Researcher: How does a nanobody grip a helical surface that mixes exposed hydrophobic side chains with serines and an aspartate? Covering the former releases water, but burying the latter without partners is costly. The target is the phage gp6-like head-tail connector protein from Enterobacterales.

Target sequence: MRTTRVTLRLSRAVSDVMLDDIKAIIPADALQVFINQLDETHYATLECIQTEQNCSLIASALVVWRLLGHIKSLTYRNGDVLRDVSDASQFQIFTMLRAPLTVLAVH

Starting nanobody: QVQLVESGGGLVQAGGSLRLSCAASGSTSGFNAMGWYRQAPGKQRELVAAILNGKTEKYADSVKGRFTLSRDNAKNTVYLQMNSLKPEDTAVYYCNVLGLGEYWGQGTQVTVSS

Here is the predicted structure of the unmutated complex.
Amino acid sequence: MRTTRVTLRLSRAVSDVMLDDIKAIIPADALQVFINQLDETHYATLECIQTEQNCSLIASALVVWRLLGHIKSLTYRNGDVLRDVSDASQFQIFTMLRAPLTVLAVH
Amino acid sequence: QVQLVESGGGLVQAGGSLRLSCAASGSTSGFNAMGWYRQAPGKQRELVAAILNGKTEKYADSVKGRFTLSRDNAKNTVYLQMNSLKPEDTAVYYCNVLGLGEYWGQGTQVTVSS
Repeated sequence: MRTTRVTLRLSRAVSDVMLDDIKAIIPADALQVFINQLDETHYATLECIQTEQNCSLIASALVVWRLLGHIKSLTYRNGDVLRDVSDASQFQIFTMLRAPLTVLAVH
Repeated sequence: QVQLVESGGGLVQAGGSLRLSCAASGSTSGFNAMGWYRQAPGKQRELVAAILNGKTEKYADSVKGRFTLSRDNAKNTVYLQMNSLKPEDTAVYYCNVLGLGEYWGQGTQVTVSS
């Protein structure tokens, strides 16, 4: 069975407050983390297996950090589609994270 | 559907402590993310504390070090221990499952006198 992954791209500022939280709630064998120290806008790239549980946990974490004032914007990318989804609900974020080839940029 | 009932509020002097309870009934499958919120008169509701996956606790900066979450899985209850209370903590406190958004109970009033 093919395993599909969602991509999160975190700014450095978001990574400083959120990266350890994601690592704590997602199993280590389902998550790969890549750091580009020269890119403060896309400092951390996270690839996560798109299970229902993983996507639900990531969506909830994003909402918590937004409500606490640590996230300023969310940008959805899928192919040529680019949308500002900064006000998306937890369920809308969950649905986006479940879609194939999704990249969500978090600043 | 999950029903959440807040309790444990009251009047306390500054520096005092209270423990709030959030008792859940109904389906428990949505409990991988819960939060405590508060709303003071004339202000927007704000998140105070949250627990993710029953494990990772996050707090607003204004309460960090003073408020602590805990849970009793046998009772489907989440607690907010509030220590070193300040008049600025006066508000109605609500619990809610993160992601369900639009349903709010009556809350529990916390009043901190100087």

Modeller: The structures and binding outcomes here all come from prediction, not measurement. Numbering is sequential along each chain, with no antibody scheme. Initially, binder L47, A50, L52 and L98 gather around target V64, while binder K58 forms a salt bridge with target D21.

Researcher: What do N53R and K58L do in CDR2?

Modeller: The pair is predicted to be deleterious. Arginine keeps the asparagine's contacts with target I25 and L57. Leucine leaves target D21 and V64 for W65 and L68, and losing the salt bridge is a plausible cost.

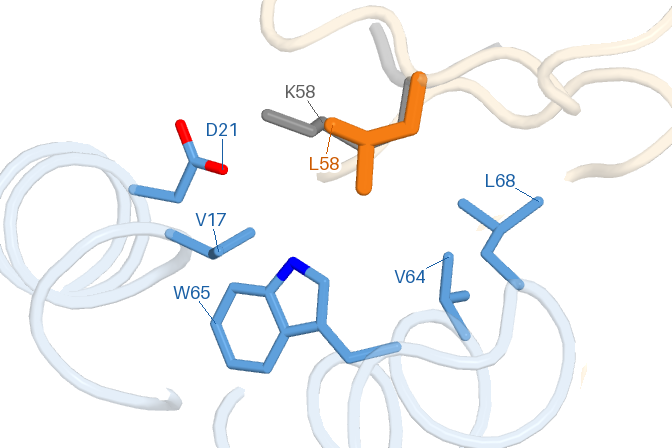
K58L near target D21, V64, W65 and L68, with the old side chain gray, the new one orange and target residues blue. These views use one predicted model apiece and draw its polar contacts as dashes; a bond that most other predictions lack is treated as absent in the text.

Researcher: What about N32D, T56V and L98F?

Modeller: This step is predicted to be beneficial and becomes the best design so far. In CDR3, F98 covers target S60, V63 and V64, where leucine reaches only V64. In CDR2, V56 adds target I25 to D21, and binder N53 gains a hydrogen bond to the I25 backbone. In CDR1, D32 loses the hydrogen bond to target S56. Broader hydrophobic coverage may explain the gain, but no substitution is isolated.

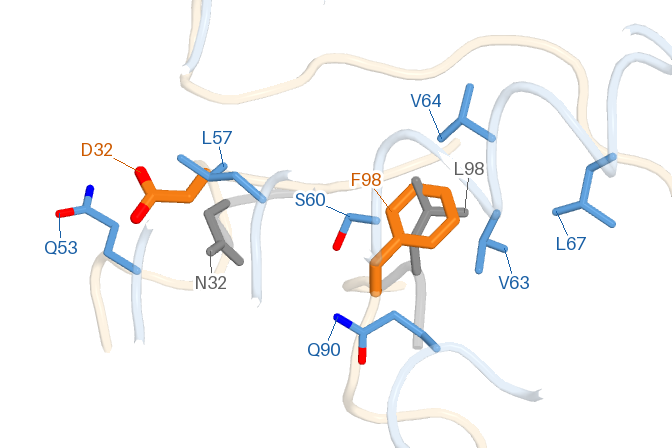
L98F and N32D with target L57, S60, V63 and V64.

Researcher: With those carried forward, how does G99L fare?

Modeller: It is predicted to be neutral and is not kept. Either residue only grazes target Q90. Neighbouring binder L100 gains contacts with target F91 and F94, without evident benefit.

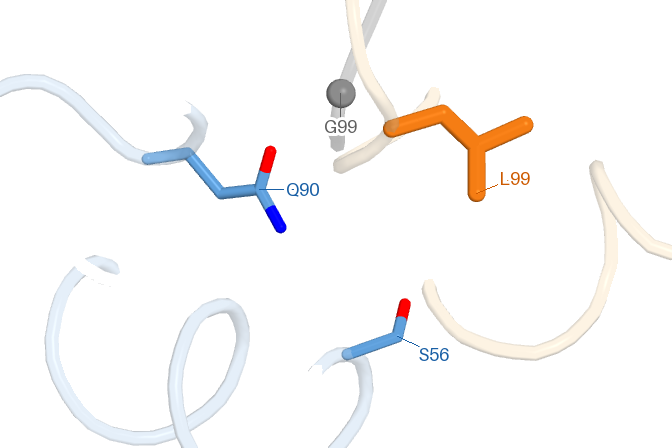
G99L beside target S56 and Q90.

Researcher: And D32A, L52F and K58H together?

Modeller: They are predicted to be strongly deleterious, and no reliable binding arrangement emerges. Phenylalanine may crowd the leucine's place against target S60 and A61, while mostly uncharged histidine is probably a poor partner for target D21.

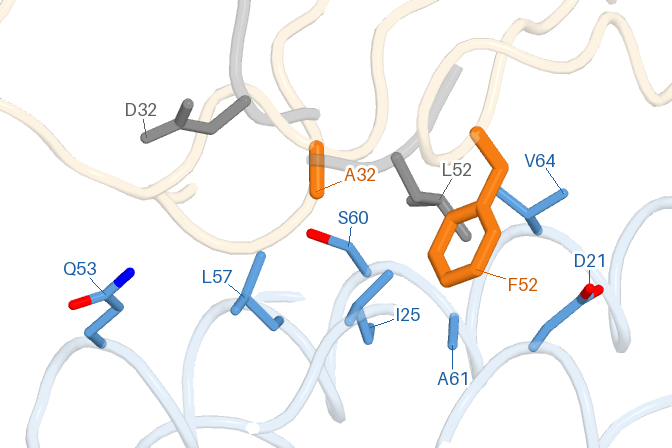
L52F and D32A with target I25, L57, S60 and A61.

Researcher: What happens with V56P?

Modeller: Proline here is predicted to be strongly deleterious. The valine's contacts with target D21 and I25 disappear, as does the hydrogen bond from binder N53. Proline restricts the backbone and lacks an amide hydrogen, so it may distort CDR2.

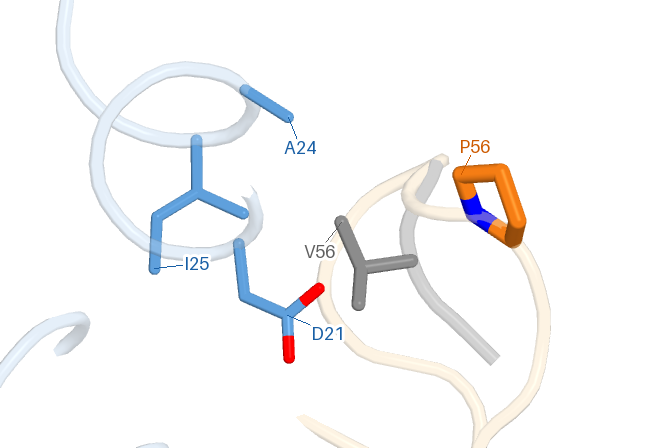
V56P near target D21, A24 and I25.

Researcher: How about A33H in CDR1?

Modeller: That is predicted to be deleterious. Alanine lightly touches target S60, whereas histidine brushes target L57, and binder F98 loses its S60 contact. The ring may disturb nearby packing while adding little itself.

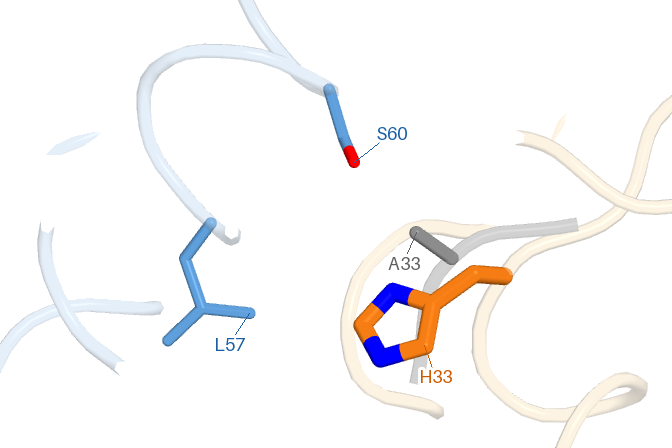
A33H beside target L57 and S60.

Researcher: What does F98W change?

Modeller: The substitution is predicted to be neutral, so F98 stays. Of target S60, V63 and V64, tryptophan retains only V64. Binder D32 gains a hydrogen bond to target S60, which may compensate.

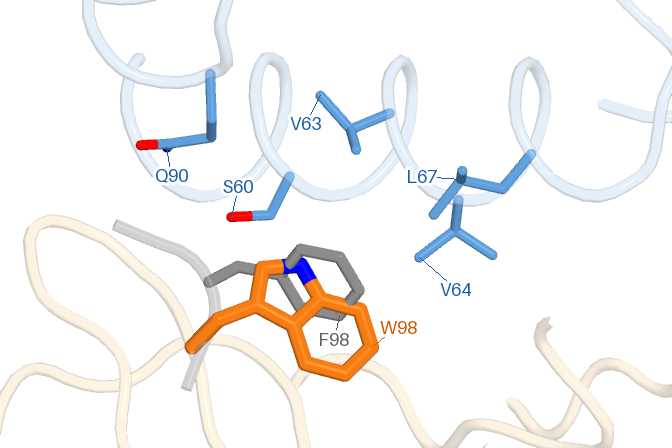
F98W with target S60, V63 and V64.

Researcher: And N53L with K58W?

Modeller: This combination is predicted to be strongly deleterious, leaving the nanobody's placement uncertain. Leucine's side chain cannot hydrogen bond to the target I25 backbone, and tryptophan cannot form a salt bridge with target D21. Either loss, or the added bulk, could matter.

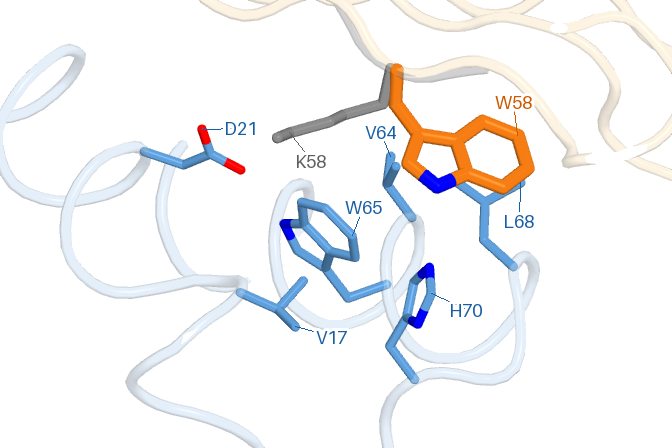
K58W laid onto the earlier pose, near target D21, V64 and W65.

Researcher: What of two tyrosines, L52Y and K58Y?

Modeller: They are predicted to be strongly deleterious, again without a dependable pose. I suspect crowding against target S60 and A61, where binder L52 sits, along with loss of the charge facing target D21.

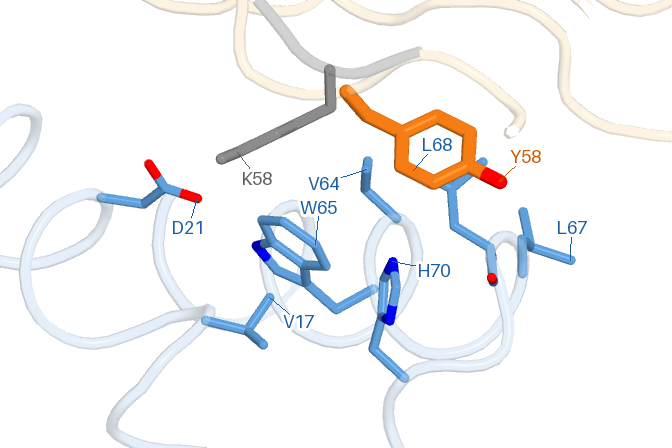
K58Y laid onto the earlier pose, near target D21, V64 and L68.

Researcher: How do D32N, N53F and G99D fare?

Modeller: The step is predicted to be strongly deleterious, although N32 recovers its hydrogen bond to target S56. F53 still lies against target I25 and L57 but lacks the backbone hydrogen bond, D99 merely skims target Q90, and binder F98 loses target S60. These modest shifts do not fully explain so large a drop.

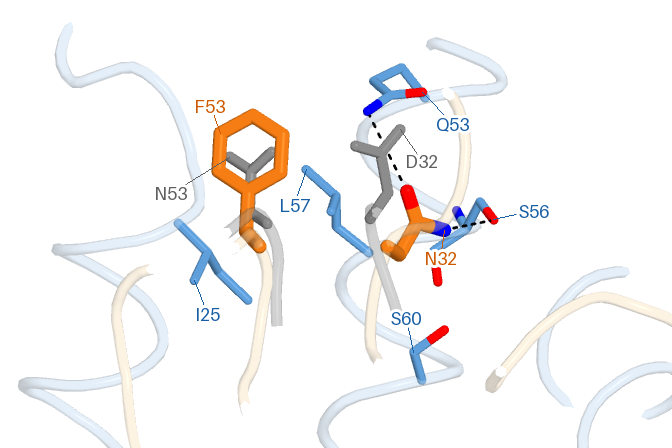
N53F and D32N with target I25, S56 and L57.

Researcher: What about N53G alone?

Modeller: It is predicted to be neutral, and N53 stays. Glycine gives up the hydrogen bond and most contact with target I25 and L57, while binder K55 gains a hydrogen bond to the target A24 backbone. The asparagine thus seems dispensable, so losing its bond probably does not explain the earlier setbacks alone.

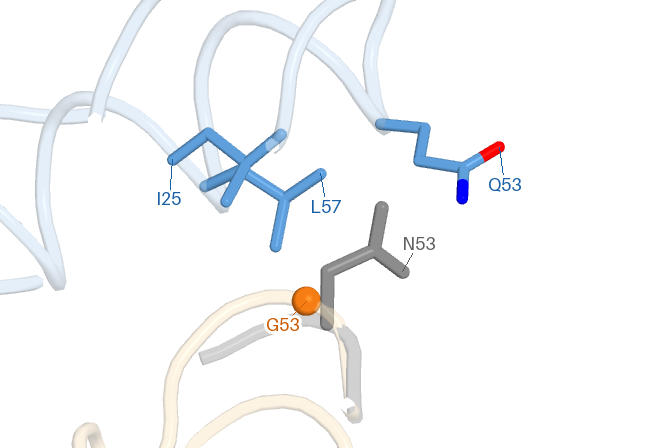
N53G near target I25, Q53 and L57.

Researcher: And Y59R with G99T?

Modeller: Together they are predicted to be deleterious. Binder position 59 remains at the fringe of target L68. T99 gains a backbone hydrogen bond to target S56, but binder F98 loses target V64, perhaps the more valuable contact.

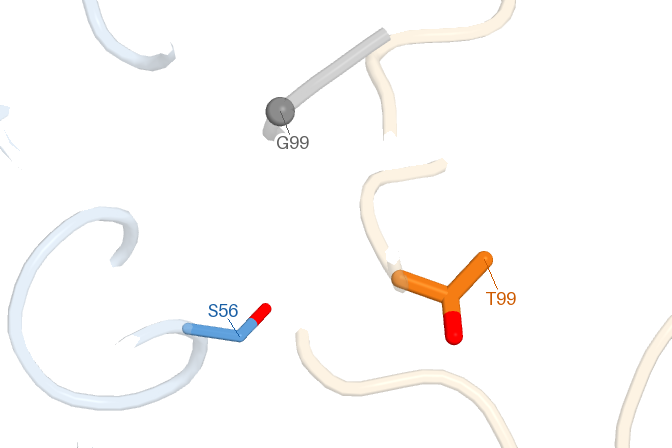
G99T beside target S56, with the old binder laid onto the new pose.

Researcher: What follows from L52T, N53Q and Y59F?

Modeller: These are predicted to be strongly deleterious, and the nanobody docks differently. T52 hydrogen bonds to target D21 instead of resting on S60 and A61, while binder Q53 and F59 make no consistent contact. Polarity at binder position 52 may undo a hydrophobic anchor.

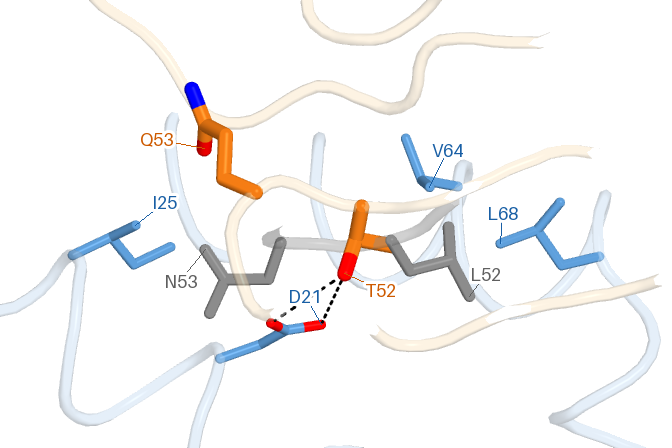
L52T and N53Q near target D21, I25 and V64, with the old binder laid onto the new pose.

Researcher: And L52G, N53D and Y59Q at the same positions?

Modeller: This set too is predicted to be strongly deleterious, with no trustworthy complex. Glycine removes the side chain covering target S60 and A61, a likely cost that cannot be separated from the other substitutions.

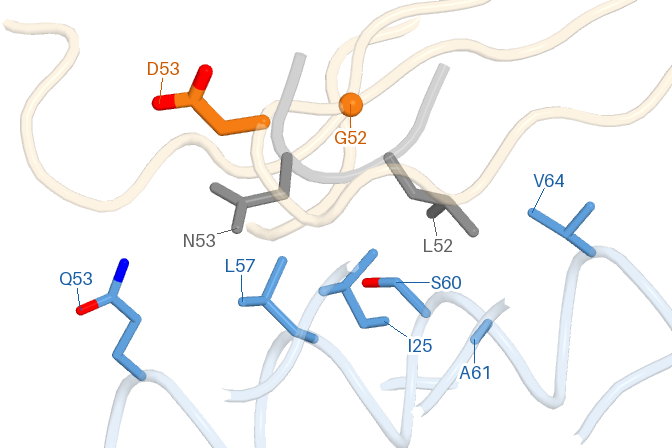
N53D and L52G laid onto the earlier pose, near target I25, L57, S60 and A61.

Researcher: How about D32N, L52V and F98Y?

Modeller: The trio is predicted to be strongly deleterious, and no convincing pose remains. Valine may fall short of target S60 and A61, and tyrosine may bring a hydroxyl against target V63 and V64, but both ideas are conjecture.

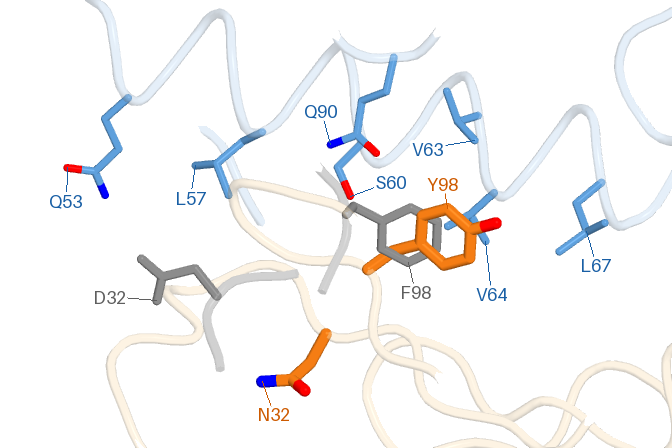
F98Y and D32N with target L57, S60, V63 and V64.

Researcher: What do N53Y and G99N do?

Modeller: They are predicted to be deleterious. Y53 keeps target I25 and L57, trading the backbone hydrogen bond for one to target Q53. N99 only brushes target S56 and Q90. The contacts offer no clear cause.

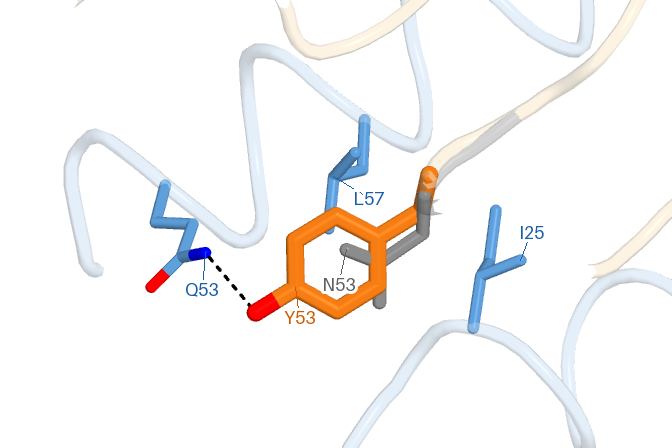
N53Y beside target I25, Q53 and L57.

Researcher: And Y59H with F98E?

Modeller: This pair is predicted to be deleterious. H59, like tyrosine, hardly meets target L68. E98 gives up target S60, V63 and V64 and just grazes Q90, suggesting that a carboxylate is ill suited to this largely nonpolar patch.

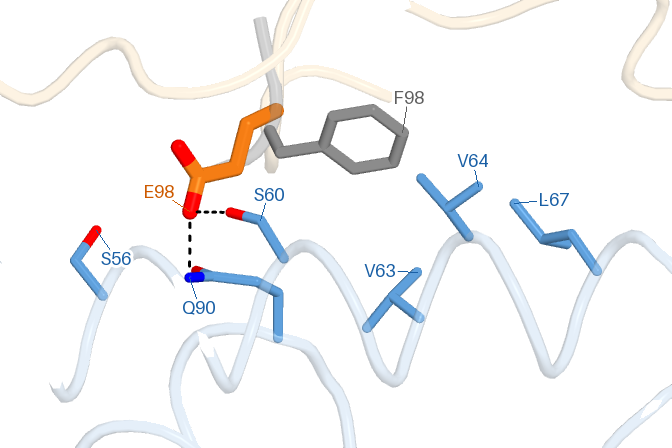
F98E with target S60, V63, V64 and Q90.

Researcher: What about L52I and E57P?

Modeller: The step is predicted to be beneficial, and both join the best design so far. I52 meets target I25, A61 and V64, where leucine meets S60 and A61. Binder D32 gains a hydrogen bond to target S60, while binder N53 loses its bond to target I25. Neither E57 nor P57 steadily touches the target. Isoleucine's branching may fit better, or proline may stiffen the binder usefully, and their effects cannot be separated.

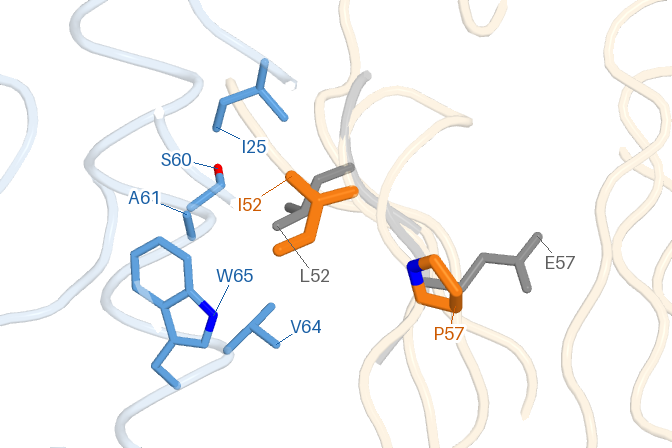
L52I and E57P with target I25, S60, A61 and V64.

Researcher: On that background, what does A33V do?

Modeller: It is predicted to be beneficial and is kept. Alanine has no stable target contact here, whereas valine reaches target V64. A compact hydrophobic side chain plausibly fills a gap that the larger, more polar histidine does not suit.

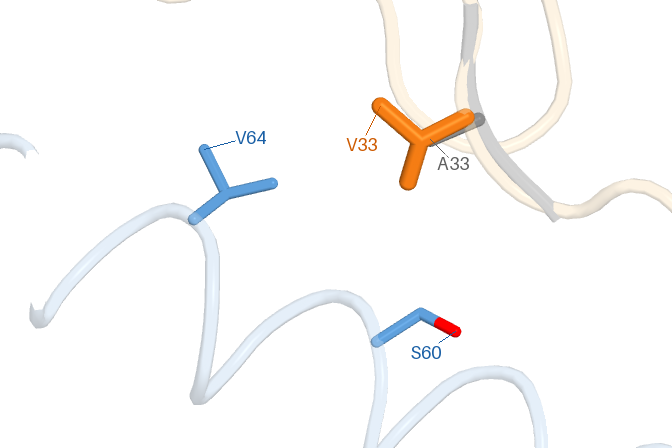
A33V beside target S60 and V64.

Researcher: Which design is best overall?

Modeller: The one carrying N32D, A33V, L52I, T56V, E57P and L98F, which together are predicted to be strongly beneficial relative to the start.

Final sequence: QVQLVESGGGLVQAGGSLRLSCAASGSTSGFDVMGWYRQAPGKQRELVAAIINGKVPKYADSVKGRFTLSRDNAKNTVYLQMNSLKPEDTAVYYCNVFGLGEYWGQGTQVTVSS

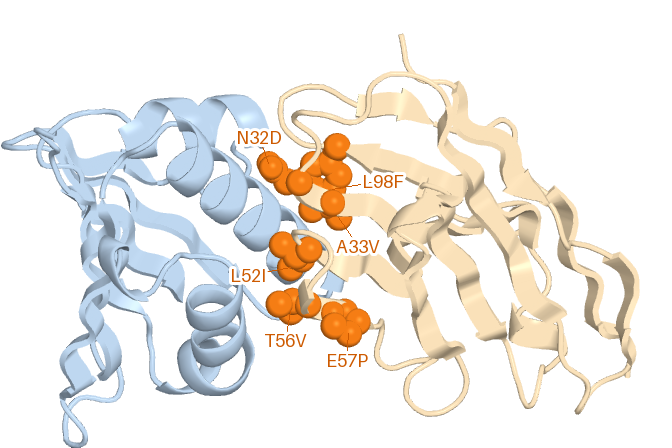
The whole final complex, target pale blue and binder pale orange, with side chains that differ from the start as orange spheres.

Researcher: So what does this target want from a binder?

Modeller: The predictions favor a closely fitted hydrophobic cluster around target V64, built from binder V33, L47, A50, I52 and F98. Framework Y37 and L47 cover target L67, and binder L100 reaches target F94. Polar partners flank this cluster: binder K58 pairs with target D21, which binder V56 also touches, and binder D32 hydrogen bonds to target S56 and S60.

On the binder, they favor valine at 33, isoleucine or leucine at 52, phenylalanine or tryptophan at 98, and lysine at 58. They argue against histidine at 33 and proline at 56, although proline is accommodated at 57. More tentatively, because these substitutions only occur alongside others, they disfavor replacing K58, aromatic or smaller residues at 52, bulky residues at 53, and a negative charge at 98.